The target is the protein adenylyltransferase MntA from Shewanella oneidensis.

Target sequence: MQQLNENKIIKLLRDNIPKLQLIYLFGSYSQGTQHRNSDIDIAVLAADTLDNIARWELAQKLASALDSDVDLVDLRSASTVLCQQVVTQGKQLWGTQQDDELFAVKTISMYQHLQAERQAIIDDVMANTAAKAHRGESL

Starting nanobody, numbered sequentially rather than by an antibody scheme: QLQLVESGGGLVQAGGSMRLSCAASGSISTYIMGWHRQAPGKQRELVAAIIYGATLYDDSVKGRFTISRDNTKNTVYLQMNSLKVEDTAVYYCARASRYSGYFDYWGQGTQVTVSS

Modelled complex:
Amino acid sequence: MQQLNENKIIKLLRDNIPKLQLIYLFGSYSQGTQHRNSDIDIAVLAADTLDNIARWELAQKLASALDSDVDLVDLRSASTVLCQQVVTQGKQLWGTQQDDELFAVKTISMYQHLQAERQAIIDDVMANTAAKAHRGESL
Amino acid sequence: QLQLVESGGGLVQAGGSMRLSCAASGSISTYIMGWHRQAPGKQRELVAAIIYGATLYDDSVKGRFTISRDNTKNTVYLQMNSLKVEDTAVYYCARASRYSGYFDYWGQGTQVTVSS
């Protein structure tokens, strides 16, 4: 099992992200399934969306400091599916319990809405496919 | 098998108030508890949710509705003030685990009808 220097991650992120609210570890390192070549998957939430170039540069600083590949995710701009993964499978490294709870509730609400929209789209596609088949038979 | 039972629904005039209760057959203290509603012909929508002390509200009910809970009674409440006709719906109590990421236990619902 690879040991991860969580305090170094927290310090680097807090020093470089203004108004930081949450840090999560997710992916294989959060589940204890990491191996030598596993990426370190880190997610952050701040008051403002991180600039993409700044986020990439910070990921490179982390990778250098940790001697491992790092994937740094901004939860403010991440997909609902990815936020769901972080909420359900991630390990909170830093942030208040209240910020974590609010992020979790919001994410679960958004994910439930996404699943309802996906079901409506699937139902529409199935109805349209059935209508096409019926017209084809009538000709 | 967790059971959730809603009560407190009924008929109320617009501008009125109503308090819904949801009695759980087991502990709710570590779970996300939510109130959802479904108007006829509409999708079920989350109205309010609570985990520990954190609360979330749909924009359509902010400032009018308040979710709360009493962990010693395993009961969740929804106080609804300044009710509008568009609040007419079946209201469902639900529970989610953080780790499941879904509301996976649901009550049977209680009808709220707001008349003008």

Every structure and outcome here comes from computational prediction, not measurement.

The first design, Phe103→Trp in the binder's CDR3, is predicted to make the nanobody less potent at binding MntA. Phenylalanine rests against the target's Ile108 and Gln112. Tryptophan keeps Gln112 and hydrogen-bonds through its backbone to that residue and target Arg135, but leaves Ile108. New contacts as far away as the binder's framework suggest that the larger ring shifts the overall fit.

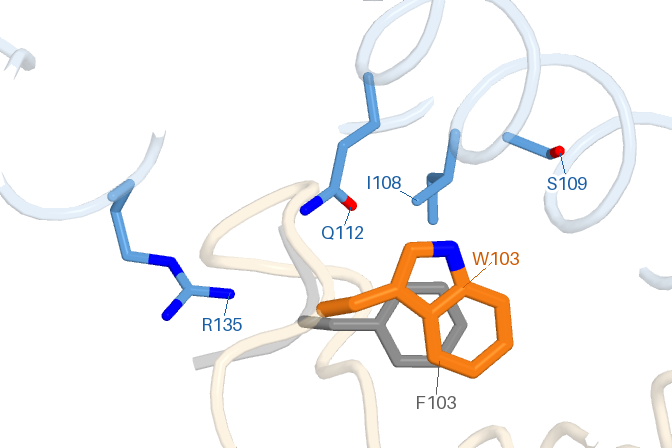
Phe103→Trp beside Ile108, Gln112 and Arg135, with the old side chain gray, the new one orange and target residues blue. Throughout, dashed lines are the polar contacts of just the one model drawn; only those that persist from model to model count as bonds in the text.

Carrying Ile51→Leu in CDR2, the binder forms a much stronger predicted interaction than the starting sequence. Both side chains touch the target's Glu101 and Val105, but now binder Ile32 and Arg98 reach target Ile108 as Phe103 leaves it, and binder Ala54 meets Glu101. Leucine branches farther from the backbone, which may let its neighbors settle differently. This design becomes the parent sequence, on which further mutations are made.

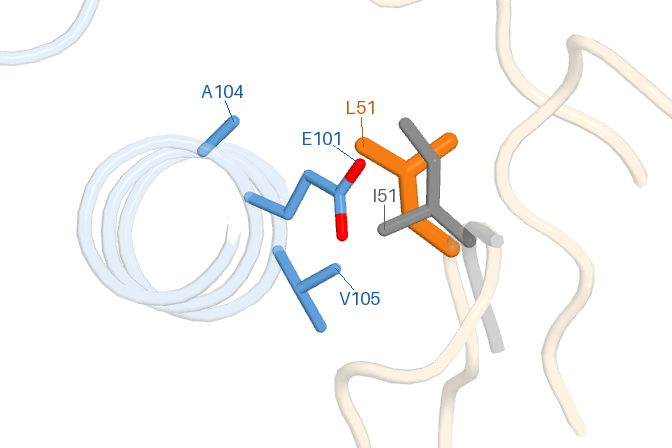
Ile51→Leu with target residues Glu101, Ala104 and Val105.

With Leu51→Arg, predicted binding weakens sharply. Arginine forms a salt bridge with the target's Glu101 but gives up Val105, and binder Ile32 and Arg98 lose target Ile108. A charge pair appears to be poor compensation for the lost hydrophobic contact, so leucine stays.

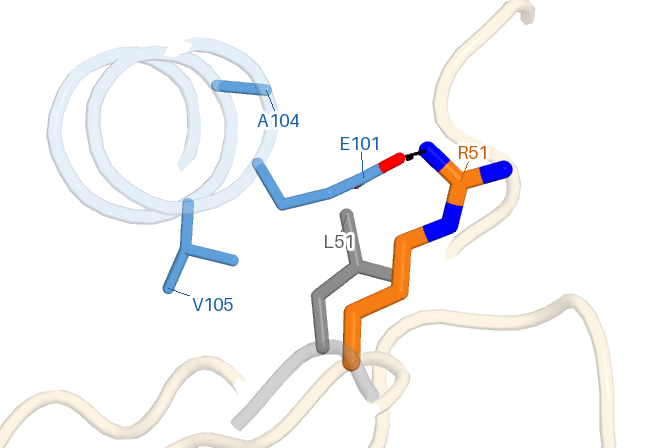
Leu51→Arg with target residues Glu101, Ala104 and Val105.

The short version for Ala49→Tyr in CDR2: binding is expected to be worse. Alanine only grazes the target's Val105 and Ser109, while tyrosine lies against both. However, binder Ile32, Leu56 and Arg98 lose their respective contacts with target Val105, Lys106 and Ile108. The ring may make room for itself at their expense, and it is dropped.

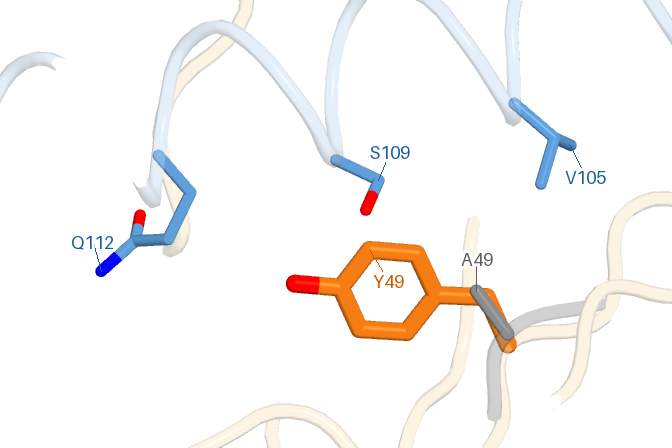
Ala49→Tyr near the target's Val105, Ser109 and Gln112.

Next is the Ala96→Met variant in CDR3, whose modelled binding is far weaker than that of the parent sequence. Alanine scarcely reaches the target's Ile108, whereas methionine contacts both it and Val105. Meanwhile, binder Ile32 trades Ile108 for target Glu101, which binder Tyr52 and Ala54 both lose. Methionine seems to disturb how the neighboring loops sit, and alanine is kept.

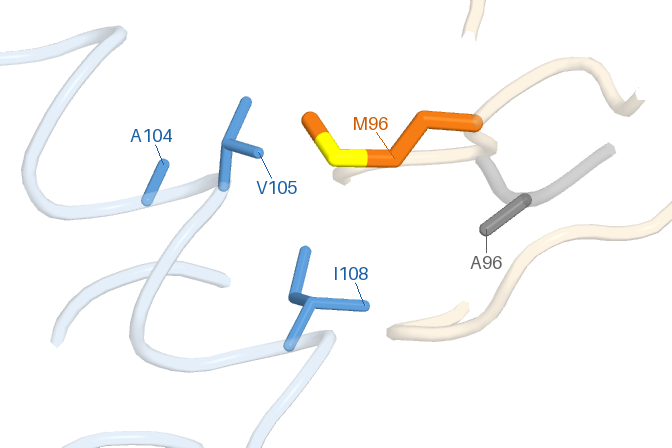
Ala96→Met near the target's Ala104, Val105 and Ile108.

If Ala96→Ile and Arg98→Leu are introduced together, binding is predicted to weaken greatly. In the parent sequence, Arg98 forms a salt bridge with the target's Asp100, hydrogen-bonds to the backbone of Val87 and lies along Val87, Ala104 and Ile108. The mutant cannot be placed reliably on the target, so its contacts are unknown. Leucine's side chain cannot make those polar bonds, but either mutation could be responsible, and neither is kept.

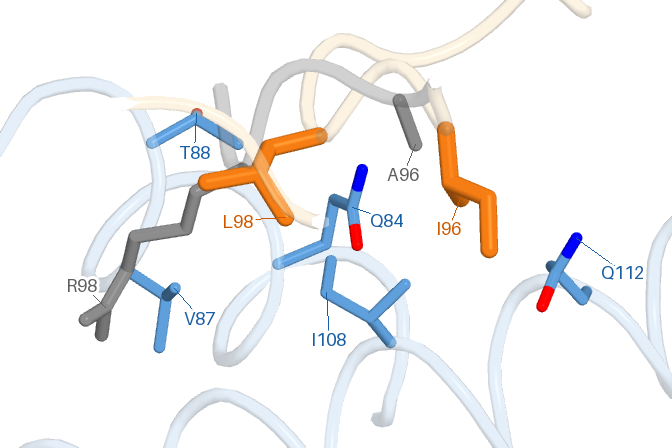
Arg98→Leu and Ala96→Ile, with the old binder overlaid on the new pose, near target Gln84, Val87, Thr88, Ile108 and Gln112.

Pairing Leu56→Asp in CDR2 with Gly101→Ile in CDR3 is predicted to make the binder more potent. Aspartate keeps leucine's contacts with the target's Val105 and Lys106, adding a salt bridge to Lys106 and a hydrogen bond to Ser109. Isoleucine swaps glycine's backbone hydrogen bond to target Gln84 for one to Gln112, and nestles among Gln84, Thr88, Ile108 and Tyr111. This design alone cannot say which mutation helps, and both enter the parent sequence.

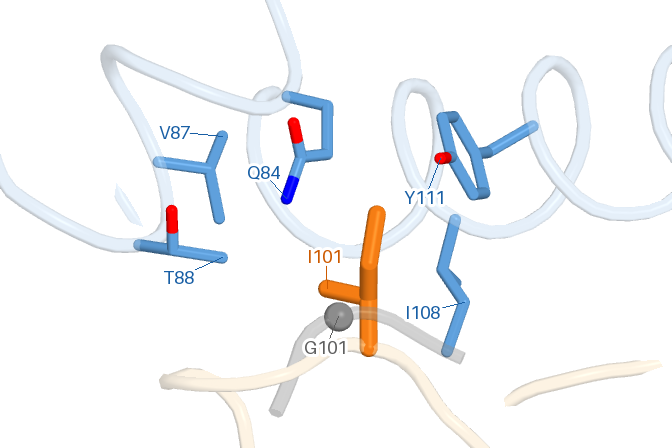
Gly101→Ile among target residues Gln84, Val87, Thr88, Ile108 and Tyr111.

Carrying Ser100→Glu in CDR3, the binder forms a computed interaction that roughly matches that of the parent sequence. Serine just brushes the target's Gln84 and Thr88, and glutamate brushes only Thr88. The new charge finds no partner, which may be why it matters so little. Serine stays.

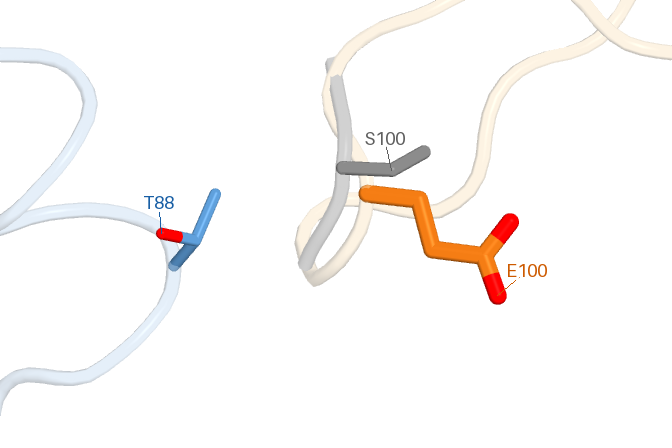
Ser100→Glu beside the target's Thr88.

With Ile32→Phe in CDR1 and Ala96→Tyr in CDR3, predicted binding holds steady. Both rings contact the target's Ile108, and Phe32 also reaches Val105, but binder Arg98 loses target Ala104 and binder Ile101 loses target Gln84. Gains and losses may cancel, and the pair is not adopted. Position 96 can evidently hold a large residue in this setting, so size alone does not explain the methionine result.

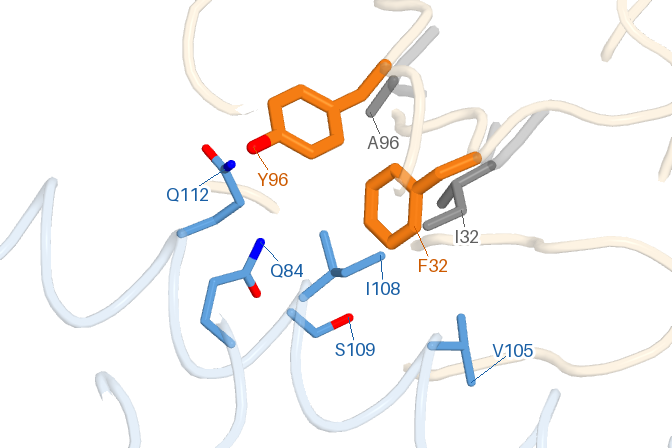
Ile32→Phe and Ala96→Tyr with target residues Gln84, Val105, Ile108, Ser109 and Gln112.

The short version for Leu51→Ile with Ile101→Gly: much worse predicted binding. Both mutations restore starting residues. Glycine has only glancing contact with the target's Gln84, Thr88 and Ile108, and binder Phe103 comes away from target Ile108 and Gln112. Ile51 touches target Val105 as well as Glu101, so its own contacts show no deficit, although the earlier preference for leucine makes it a suspect. The parent sequence is unchanged.

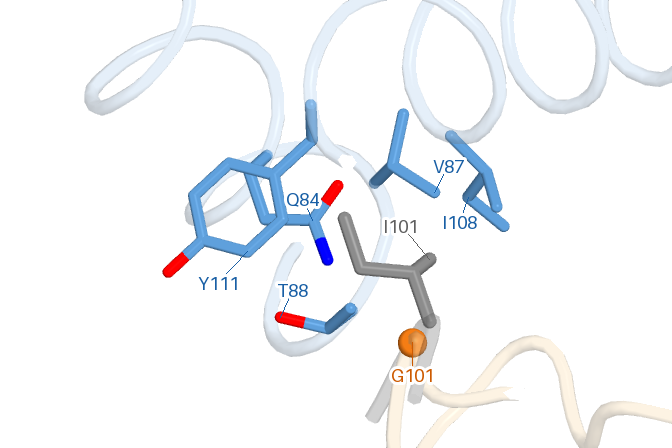
Ile101→Gly among target residues Gln84, Val87, Thr88, Ile108 and Tyr111.

For the Tyr99→Gly variant in CDR3, modelled binding is on par with that of the parent sequence. Tyrosine and glycine alike only skim the target's Thr88. Removing a whole aromatic ring with so little effect suggests that it contributes little to the interface. The mutation is not carried forward.

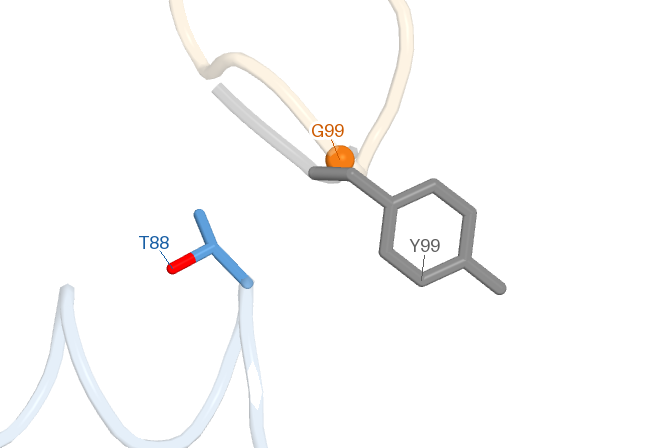
Tyr99→Gly beside the target's Thr88.

If Ser100→Ala is introduced, binding is expected to stay about the same. Alanine sits at the fringe of the target's Gln84 and Thr88, just as serine does. The hydroxyl looks dispensable, in line with the tolerance for glutamate here, but with nothing gained the parent sequence keeps serine.

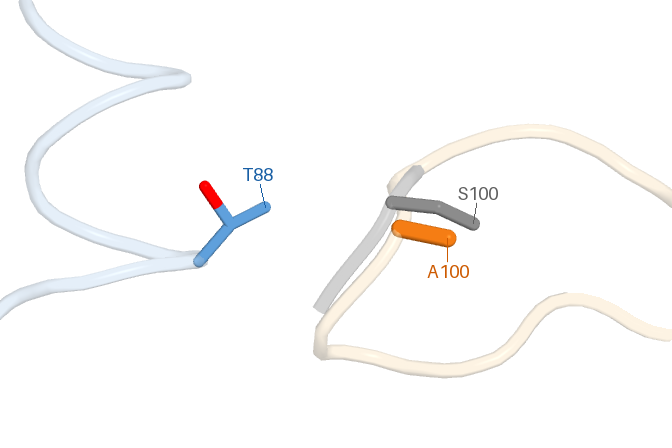
Ser100→Ala beside the target's Thr88.

Together, Asp56→Ile and Asp104→Asn are predicted to leave the binder less potent. Isoleucine still touches the target's Val105 and Lys106, but the salt bridge to Lys106 and the hydrogen bond to Ser109 disappear. Binder position 104, in CDR3, makes no consistent contact with the target in either form. The lost polar bonds are the likelier cause, though the mutations are not tested separately, and both aspartates stay.

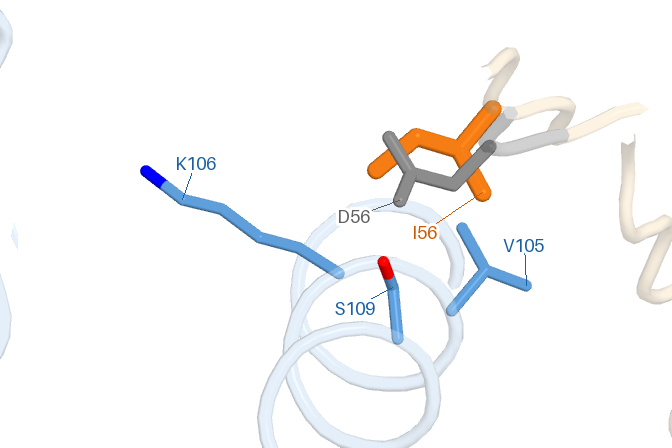
Asp56→Ile with target residues Val105, Lys106 and Ser109.

Carrying Tyr99→His, the binder forms a predicted interaction about as strong as that of the parent sequence. Histidine hydrogen-bonds to the backbone of the target's Thr88, a residue that tyrosine hardly reaches. At the same time, binder Ile101 loses target Thr88 and Ile108, and binder Arg98 loses target Ala104. These losses may offset the new bond, and tyrosine remains.

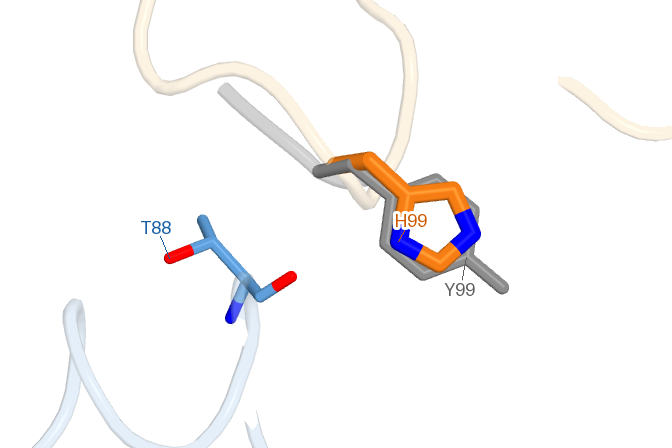
Tyr99→His beside the target's Thr88.

With Ile101→Gly alone, predicted binding improves slightly. Isoleucine's side-chain contacts vanish, but the backbone hydrogen bond to the target's Gln84 returns. Binder Leu51 regains target Val105, while in the framework Gln43 meets target Ala120 and Leu46 makes a backbone hydrogen bond to target His113. Glycine may let the whole binder seat a little better, and this becomes the parent sequence.

The result also clarifies the earlier pairs. The gain from Leu56→Asp with Gly101→Ile survives without isoleucine, so the credit goes to Asp56. Likewise, the large loss from Leu51→Ile with Ile101→Gly now traces to position 51.

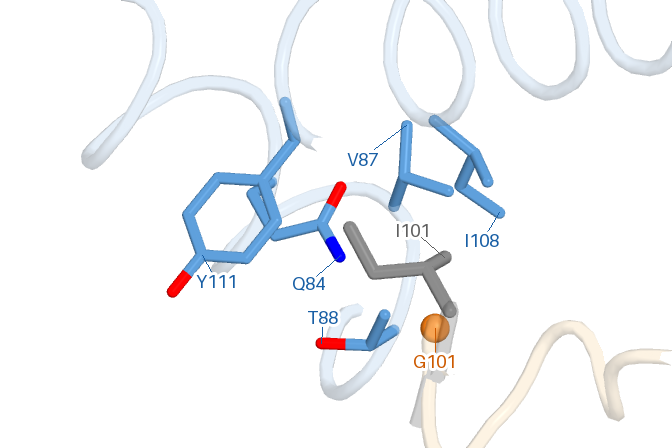
Ile101→Gly with the target's Gln84, Val87, Thr88, Ile108 and Tyr111.

The short version for Leu51→Lys with Arg98→Lys: far worse binding is expected. Lys51 keeps the target's Glu101 but loses Val105, as arginine does at that position. Lys98 preserves the positive charge, yet loses the salt bridge to target Asp100 and the hydrogen bond to Val87, and merely grazes Thr88. Arginine's longer reach and forked tip may matter here, but the pair cannot apportion the damage. Neither mutation is kept.

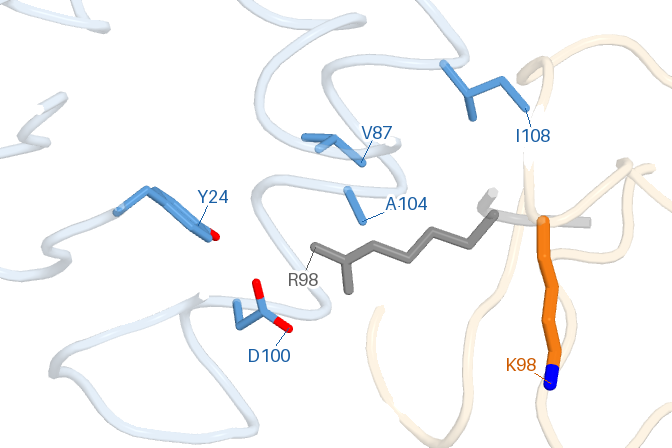
Arg98→Lys among target residues Tyr24, Val87, Asp100, Ala104 and Ile108.

The Tyr52→Lys variant in CDR2 has computed binding on par with that of the parent sequence. Both side chains lie against the target's Glu101, and lysine adds a salt bridge to it, while binder Asp56 loses target Val105. The charge pair may only just repay the cost of shedding water, and tyrosine stays.

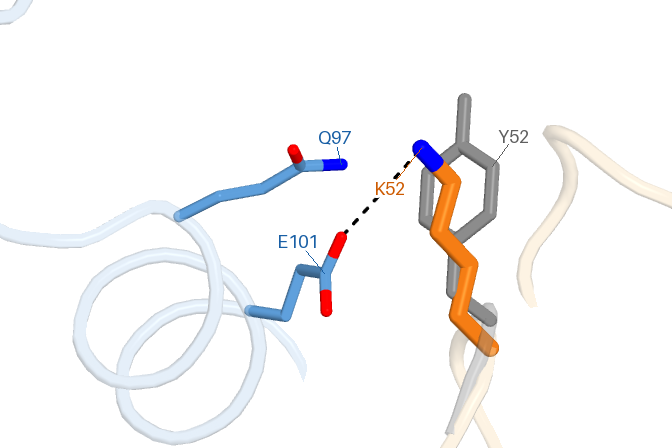
Tyr52→Lys near the target's Gln97 and Glu101.

If Ile32→Val in CDR1 and Ala54→Val in CDR2 are introduced, binding is predicted to weaken. The shorter Val32 all but loses the target's Ile108, while Val54 adds Val105 to its contacts with target Glu101 and Leu102. Binder Asp56 lets go of Val105. Either poorer coverage of Ile108 or crowding in CDR2 could be responsible, and the pair is dropped.

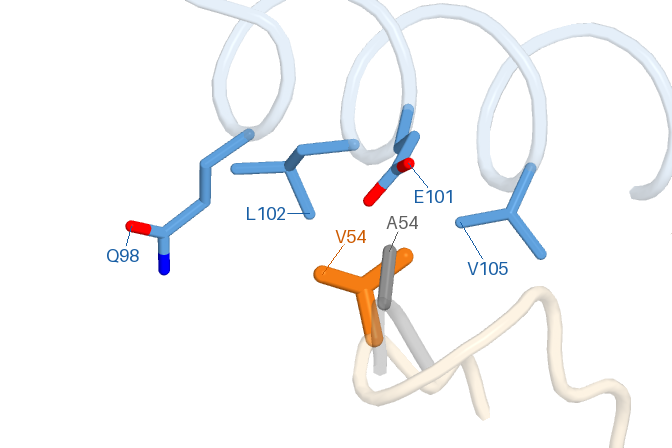
Ala54→Val with target residues Gln98, Glu101, Leu102 and Val105.

The best design overall carries just Ile51→Leu and Leu56→Asp. It is predicted to bind far better than the starting nanobody, and its interface is modelled with confidence.

Final sequence: QLQLVESGGGLVQAGGSMRLSCAASGSISTYIMGWHRQAPGKQRELVAAILYGATDYDDSVKGRFTISRDNTKNTVYLQMNSLKVEDTAVYYCARASRYSGYFDYWGQGTQVTVSS

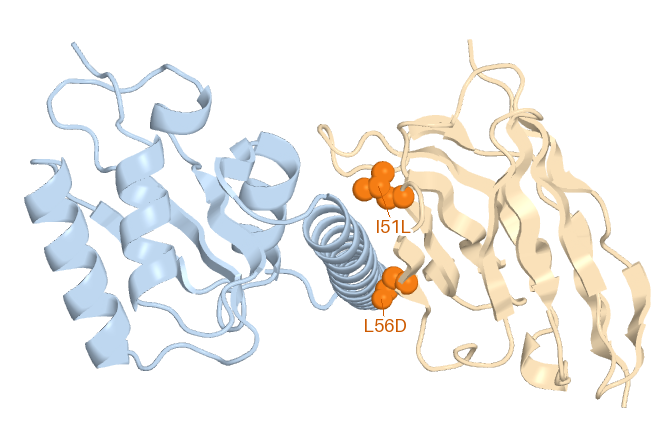
The final complex, with the target pale blue, the binder pale orange and the side chains changed by Ile51→Leu and Leu56→Asp as orange spheres.

Against this largely helical face of MntA, the predictions favor a well-shaped hydrophobic contact flanked by specific polar bonds. Binder position 51 does best with leucine against target Glu101 and Val105, where even isoleucine falls far short. Position 56 favors aspartate, which pairs with target Lys106 and Ser109. Arg98, tied to target Asp100 and Val87, and Ile32, covering target Ile108, look worth preserving, although both are changed only alongside other mutations. Binder position 103 prefers phenylalanine to tryptophan beside target Gln112, and position 101 slightly prefers glycine, whose backbone bonds to target Gln84, to isoleucine.

The predictions argue against a positive charge at binder position 51, tyrosine at 49 and methionine at 96, while the substitutions tried at 52, 99 and 100 make little difference. An extra salt bridge or a larger side chain is no guarantee of better predicted binding, so judge each new contact alongside what its neighbors lose.